Q: The target is a RelE/ParE family toxin from a type II toxin-antitoxin system, and the binder is an 88-residue minibinder.

Target: MDGGRYSIEIEPEVRLWLENIPAHHYKQVERIADLLAEQPTTLDEPHSRHLGGKLRELRFRLGDAHQRITYWLAPGRRVVLLTVFRKTRMREQAEVDRAHAAQRWCEAEHEAAAGHDLYSRDLKENR

Starting binder: NSEEAKKEIRRLRLIVRRYLQIVYAMGAVAGIAVTVDPKTGKIKLEIPPEVAAELSSDEYELIKKIKREGEQFFSDKKAREALAKLLQ

The two are predicted to dock like this:
Amino acid sequence: MDGGRYSIEIEPEVRLWLENIPAHHYKQVERIADLLAEQPTTLDEPHSRHLGGKLRELRFRLGDAHQRITYWLAPGRRVVLLTVFRKTRMREQAEVDRAHAAQRWCEAEHEAAAGHDLYSRDLKENR
Amino acid sequence: NSEEAKKEIRRLRLIVRRYLQIVYAMGAVAGIAVTVDPKTGKIKLEIPPEVAAELSSDEYELIKKIKREGEQFFSDKKAREALAKLLQ
Repeated sequence: MDGGRYSIEIEPEVRLWLENIPAHHYKQVERIADLLAEQPTTLDEPHSRHLGGKLRELRFRLGDAHQRITYWLAPGRRVVLLTVFRKTRMREQAEVDRAHAAQRWCEAEHEAAAGHDLYSRDLKENR
Repeated sequence: NSEEAKKEIRRLRLIVRRYLQIVYAMGAVAGIAVTVDPKTGKIKLEIPPEVAAELSSDEYELIKKIKREGEQFFSDKKAREALAKLLQ
């Protein structure tokens, strides 16, 4: 009966970012993504913000950086992570516009799968 | 023919989309905003002062390389047209 947890799908932009940040930052993002997966429809300010239409953004800090990951709640209980950027005063609208385009393209293409495998981490290569 | 042209355009759009995803991901890793102008093919890099203070010379050179290679890639008018369609 409890359909609370959604699966997490990650667009190539966010996957590449996750693969290239330090391990301790990755662990922070993983915890935040797990929170989103467990509370996908109820997560709200200050951790999440609606950006209009189906688009939302996850808000968090990595060190001094104010990070954003945009996402949408897709059919089939899926959270799809679309874009990632560092928040600054001067450029947020361009990033919001870009994320809207990413959401529309994702929805239109909608192959949830294969190049979009569910993310699982492997820290064996951390040396 | 028209059908072959449609296939080529679809293929180019996928290539451009993948390239953009790579460029944006690497910019986000560095904390840098990357914007590509579909009309000119120019790539704007906005580097916050706090990020600029932390960049190593190797990171600066990588960023310059990404900008140069991207502008070469988008010197192709068909690539810019595909970009414009993806961003609208």

How does the binder sit?

A: All structures and binding effects here are computed, not measured. The binder's first helix lies across the target's P12, E13, L16, W17 and N20, with binder R17 and Q21 bonding to target E11. Binder E50 pairs with target R86, and the binder's tail meets target R104 and W105.

Q: What about L to Y at position 14 with R to F at position 17, both in the first helix?

A: L14 grazes target W105, while R17 rests on it and forms a salt bridge with target E11. The pair is expected to reduce affinity sharply, and no reliable pose emerges. Phenylalanine cannot pair with a carboxylate, which may contribute.

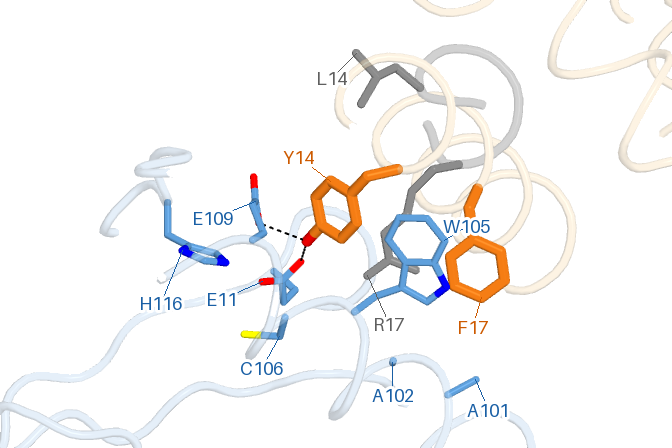
L to Y at position 14 and R to F at position 17 near target E11 and W105, with old side chains gray, new ones orange and target residues blue. Throughout, dashed lines are the polar contacts of just the one model drawn; the description keeps to bonds found in a majority of the models.

Q: And Y to R at position 24 with A to S at position 25?

A: Further along that helix, Y24 lies against target E13 and R98, and A25 against target E13, L16 and W17. Predicted affinity decreases steeply, leaving the placement uncertain. Arginine might be repelled by target R98, but the mutations cannot be judged separately.

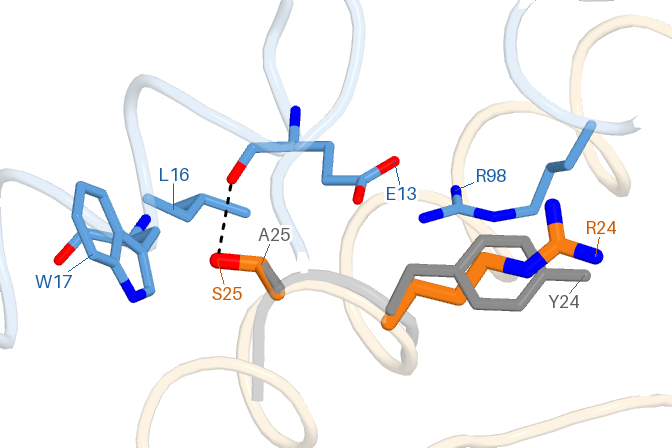
Y to R at position 24 and A to S at position 25, with target E13, L16, W17 and R98.

Q: How about Y to V at position 24 with G to H at position 31?

A: Y24 covers target E13 and R98, and G31, in a loop, just brushes target R86. This design comes out far behind in the prediction, without a dependable pose. Valine may be too short, or the loop may need glycine's flexibility.

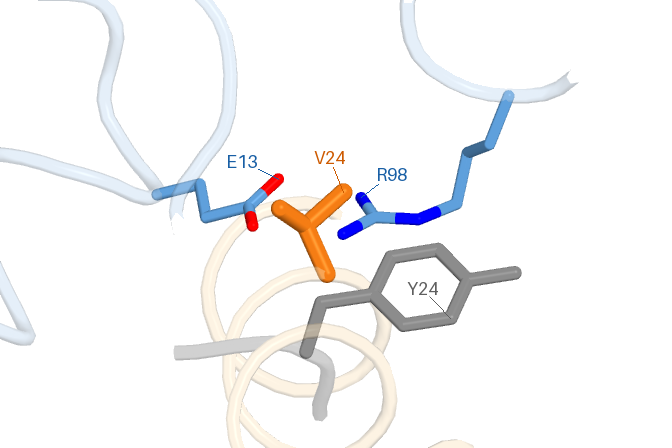
Y to V at position 24, with target E13 and R98.

Q: What of I to L at position 9 with L to V at position 86?

A: I9, in the first helix, has no lasting target contact, while L86, in the fourth, leans on target W105. The design is predicted to bind more tightly and becomes the current lead. V86 still meets W105 and L9 stays clear of the target, so these contacts don't explain the gain.

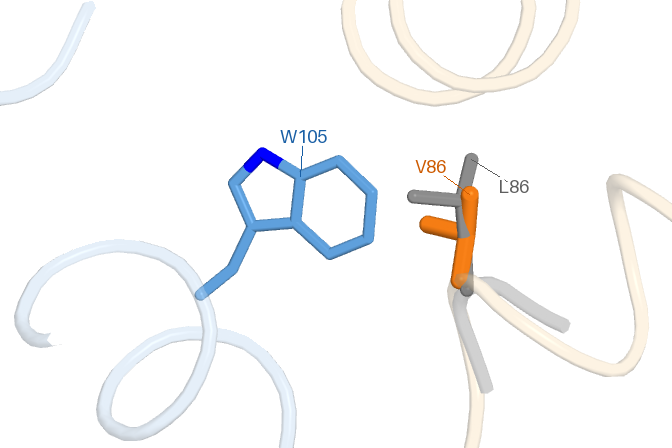
L to V at position 86, with target W105.

Q: What happens with E to I at position 50 and L to K at position 87?

A: In the current lead, second-helix E50 only skims target R86, and fourth-helix L87 skims target A101. The combination is predicted to be strongly deleterious, with no convincing pose. Removing an acid near an arginine could cost attraction, as could adding lysine near target R104.

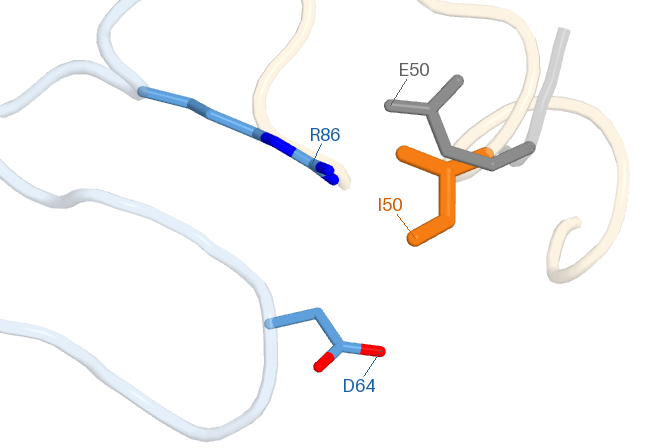
E to I at position 50, overlaid on the earlier pose, with target D64 and R86.

Q: And Y to F at position 24 with E to R at position 46?

A: Y24 rests on target E13 and R98, and E46, in the second strand, forms a salt bridge with target R91. Predicted affinity decreases greatly, and no clear pose is found. Putting arginine opposite arginine is a likely cause, though tyrosine's lost hydroxyl may also matter.

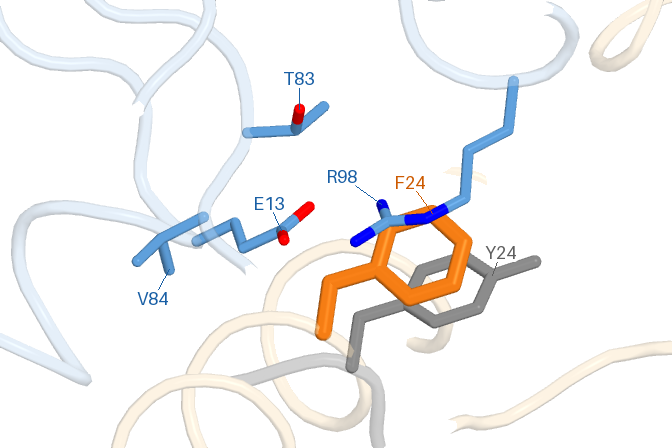
Y to F at position 24, overlaid on the earlier pose, with target E13 and R98.

Q: How about R to N at position 17 with A to V at position 28?

A: R17 now bridges target E11 and E109 while lying on W105. First-helix A28 sits against target W17 and V84. Much weaker binding is predicted, with no settled pose. Asparagine lacks arginine's charge and reach, and valine may crowd alanine's spot.

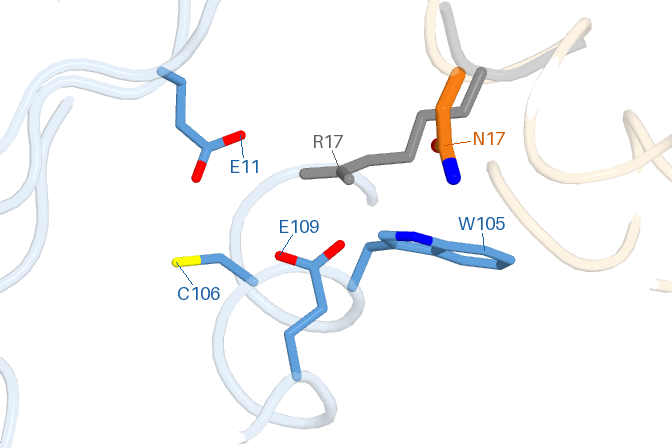
R to N at position 17, overlaid on the earlier pose, with target E11, W105 and E109.

Q: What about L to M at position 14 with L to P at position 87?

A: The leucines lightly touch target W105 and A101, respectively. This design comes out behind in the prediction. M14 still grazes W105, and P87 settles against A101 and W105. However, binder R13 leaves W105, R17 loses target E109, and Q88 loses its backbone hydrogen bond to target R104. Proline may distort the helix end.

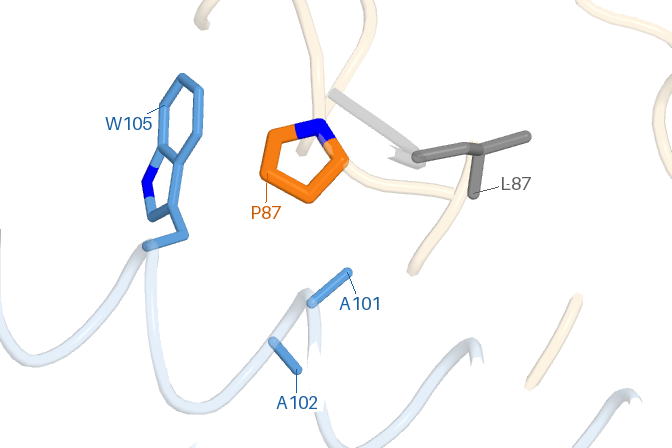
L to P at position 87, with target A101, A102 and W105.

Q: And R to I at position 17 with A to K at position 25?

A: R17 engages target E11, E109 and W105, and A25 nestles against target E13 and L16. These mutations are expected to reduce affinity severely, and the pose is unresolved. Isoleucine cannot form salt bridges, and lysine is probably too long for this close approach.

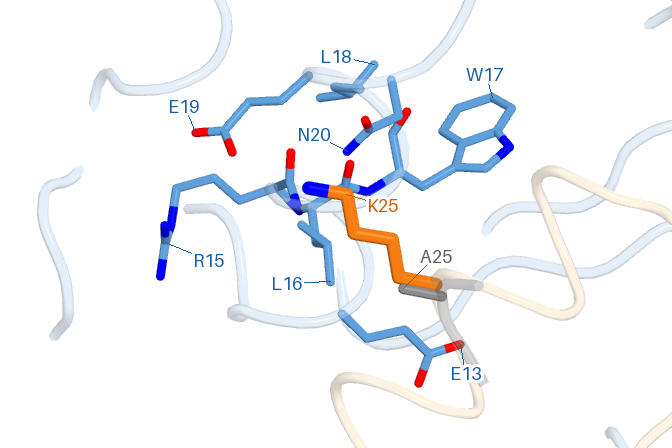
A to K at position 25, overlaid on the earlier pose, with target E13, L16 and W17.

Q: What of A to I at position 28 with V to D at position 34?

A: A28 contacts target W17 and V84, while first-strand V34 brushes target R91 and E95. The design is predicted to bind far more weakly and has no trustworthy pose. Isoleucine may not fit, and aspartate generally suits strands poorly.

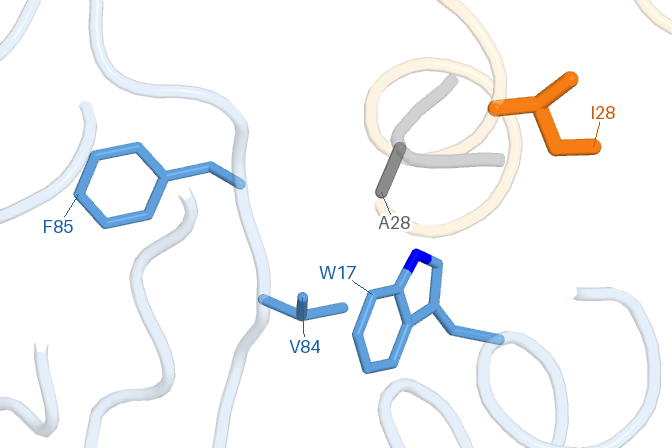
A to I at position 28, overlaid on the earlier pose, with target W17 and V84.

Q: How about Q to V at position 21 with Y to W at position 24?

A: First-helix Q21 hydrogen-bonds to target E11 and lies over P12 and E13. Y24 meets target E13 and R98. Predicted affinity decreases markedly. The binder shifts, V21 hardly reaches E13, and W24 finds no stable partner. Binder I22 and V29 also lose target L16 and N20, suggesting that one or both original residues position the helix.

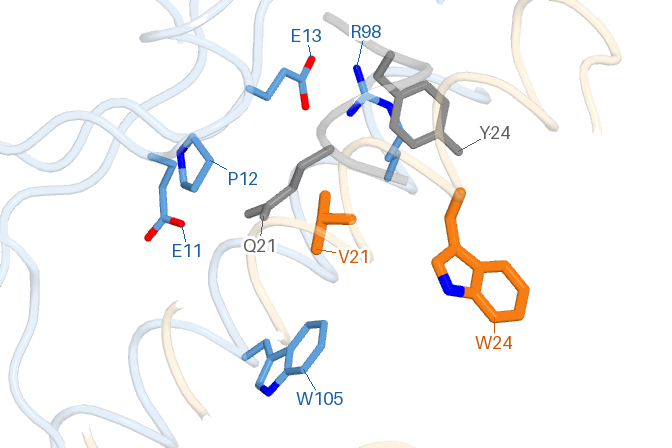
Q to V at position 21 and Y to W at position 24, with target E11, P12, E13 and R98.

Q: And A to K at position 28 with T to E at position 35?

A: A28 is tucked against target W17 and V84, and first-strand T35 grazes target R91. The pair is predicted to be highly deleterious, yielding no reliable pose. As with valine and isoleucine, crowding at position 28 is plausible but not isolated.

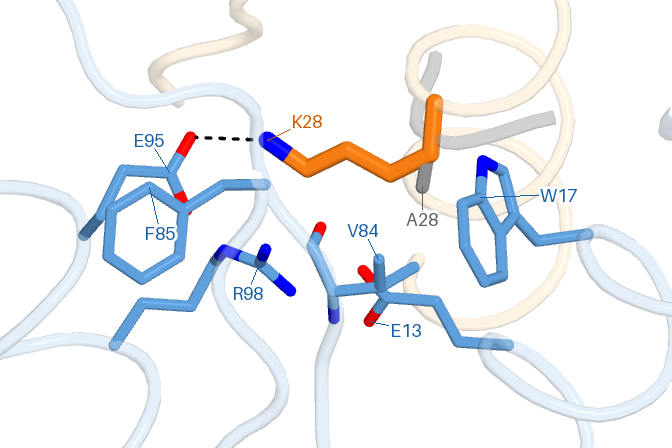
A to K at position 28, with target W17 and V84.

Q: What about L to K at position 14 with R to K at position 17?

A: L14 skims target W105, and R17 contacts W105, E11 and E109. The design is predicted to bind more weakly. K17 keeps W105 but neither salt bridge, and K14 makes no lasting contact. Binder Q21 loses its bond to E11, and V86 leaves W105. Charge alone apparently cannot replace arginine's broad, forked tip.

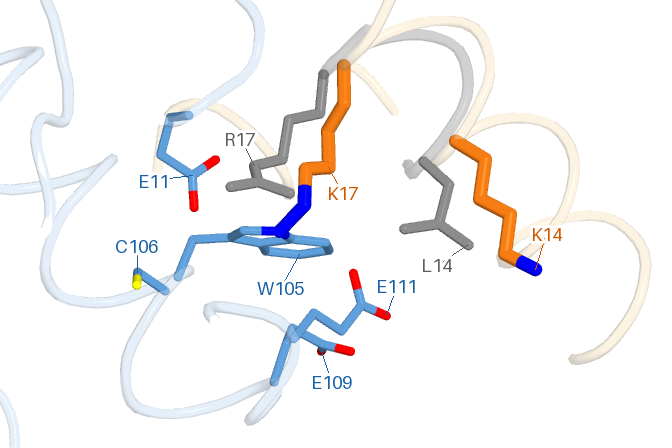
L to K at position 14 and R to K at position 17, with target E11, W105 and E109.

Q: And L to D at position 87 with Q to F at position 88?

A: L87 brushes target A101, and terminal Q88 makes a backbone hydrogen bond to target R104. This design comes out far behind in the prediction. D87 gains a salt bridge with R104 and F88 meets target A102, but Q88's bond and binder V86's contact with target W105 disappear. The new contacts may come at the price of a displaced tail.

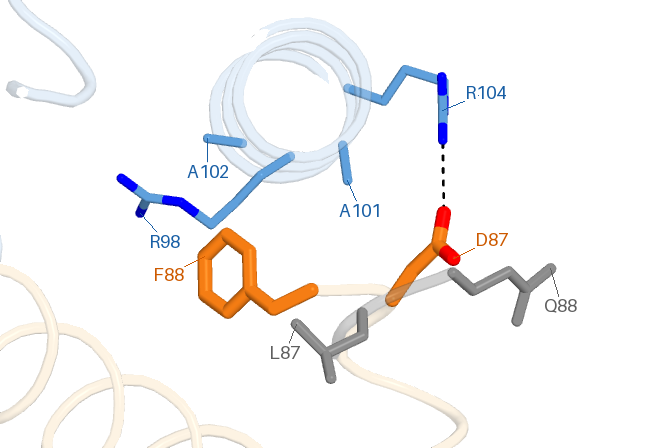
L to D at position 87 and Q to F at position 88, the old binder overlaid on the new pose, with target A101, A102 and R104.

Q: What of L to K at position 14 with V to I at position 86?

A: L14 grazes target W105, and V86 rests against it. The mutations are expected to reduce affinity. I86 keeps that contact and adds a backbone hydrogen bond, while K14 has no steady partner. Both designs with K14 fall behind, making it a suspect.

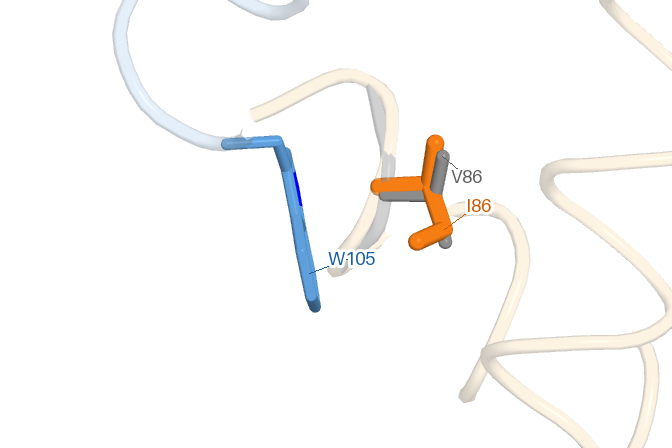
V to I at position 86, with target W105.

Q: How about A to S at position 25 with A to R at position 79?

A: A25 sits against target E13 and L16, while fourth-helix A79 has no regular target contact. The pair is expected to enhance affinity, and this design becomes the current lead. S25 stays against E13 and hydrogen-bonds to the backbone of target E13 and W17, although binder V86 no longer rests on target W105. R79 makes no steady contact. A small hydroxyl may suit this tight spot, which suggests the earlier S25 design suffered mainly from losing Y24.

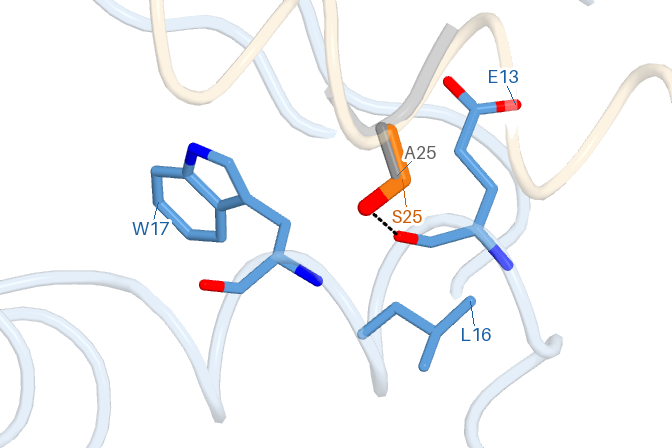
A to S at position 25, with target E13, L16 and W17.

Q: And R to F at position 18 with S to A at position 25?

A: First-helix R18 just reaches target P12, and S25 bonds to the target backbone at E13 and W17. Predicted affinity decreases sharply. F18 lies against P12, A25 trades the hydrogen bonds for contact with target L16, and binder V86 returns to target W105. The lost bonds may matter, but so may replacing a charged residue with a nonpolar ring.

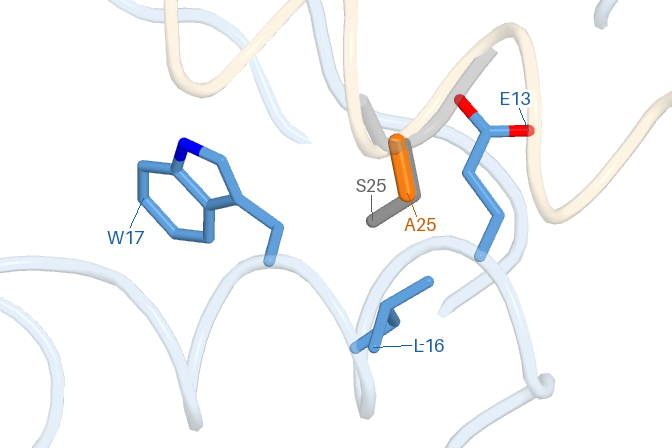
S to A at position 25, with target E13, L16 and W17.

Q: What about I to V at position 22 with S to A at position 25?

A: First-helix I22 touches target L16, and S25 holds the target backbone at E13 and W17. The pair is predicted to be roughly neutral, so the current lead stays. V22 keeps L16, and A25 rests on E13 and L16. Serine's bonds therefore look dispensable here, pointing to F18 in the previous loss and leaving the credit between S25 and R79 unsettled.

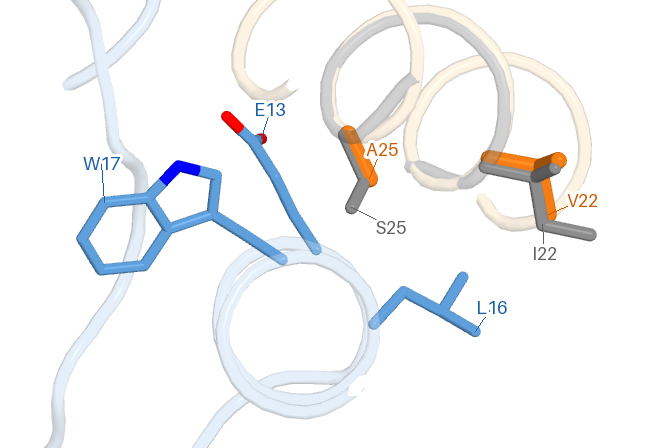
I to V at position 22 and S to A at position 25, with target E13, L16 and W17.

Q: Which design is best overall?

A: The one carrying I to L at position 9, A to S at position 25, A to R at position 79 and L to V at position 86. It comes out far ahead of the start in the prediction, with a confidently modelled interface.

Final binder: NSEEAKKELRRLRLIVRRYLQIVYSMGAVAGIAVTVDPKTGKIKLEIPPEVAAELSSDEYELIKKIKREGEQFFSDKKRREALAKVLQ

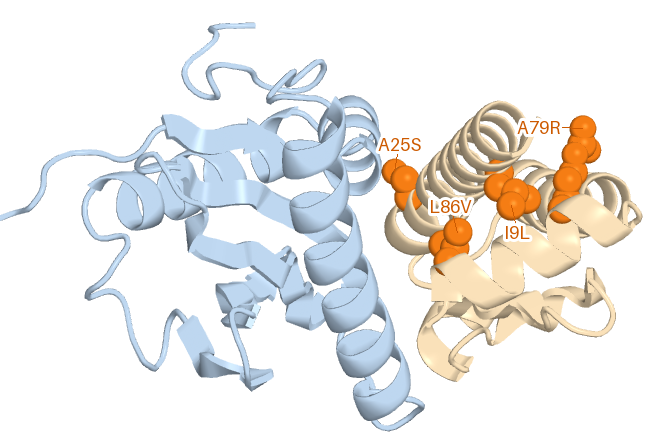
The final complex, with the target pale blue, the binder pale orange and the changed side chains as orange spheres.

Q: What does this target want from a binder?

A: Since mutations come in pairs, individual preferences are inferred. The predictions favor a first helix with arginine at 17 to reach target E11, E109 and W105, glutamine at 21 to bond with E11, and tyrosine at 24 over target E13 and R98. They favor small residues where the helix presses close, serine or alanine at 25 and alanine at 28, and isoleucine or valine at 22 against target L16.

At the edges, they favor glutamates at binder positions 46 and 50, facing target R91 and R86, and a tail with V86, L87 and Q88 beside target R104 and W105. They disfavor bulk at 25 or 28, lysine at 14, phenylalanine at 18, replacing R17 or Y24, and new contacts that cost established ones.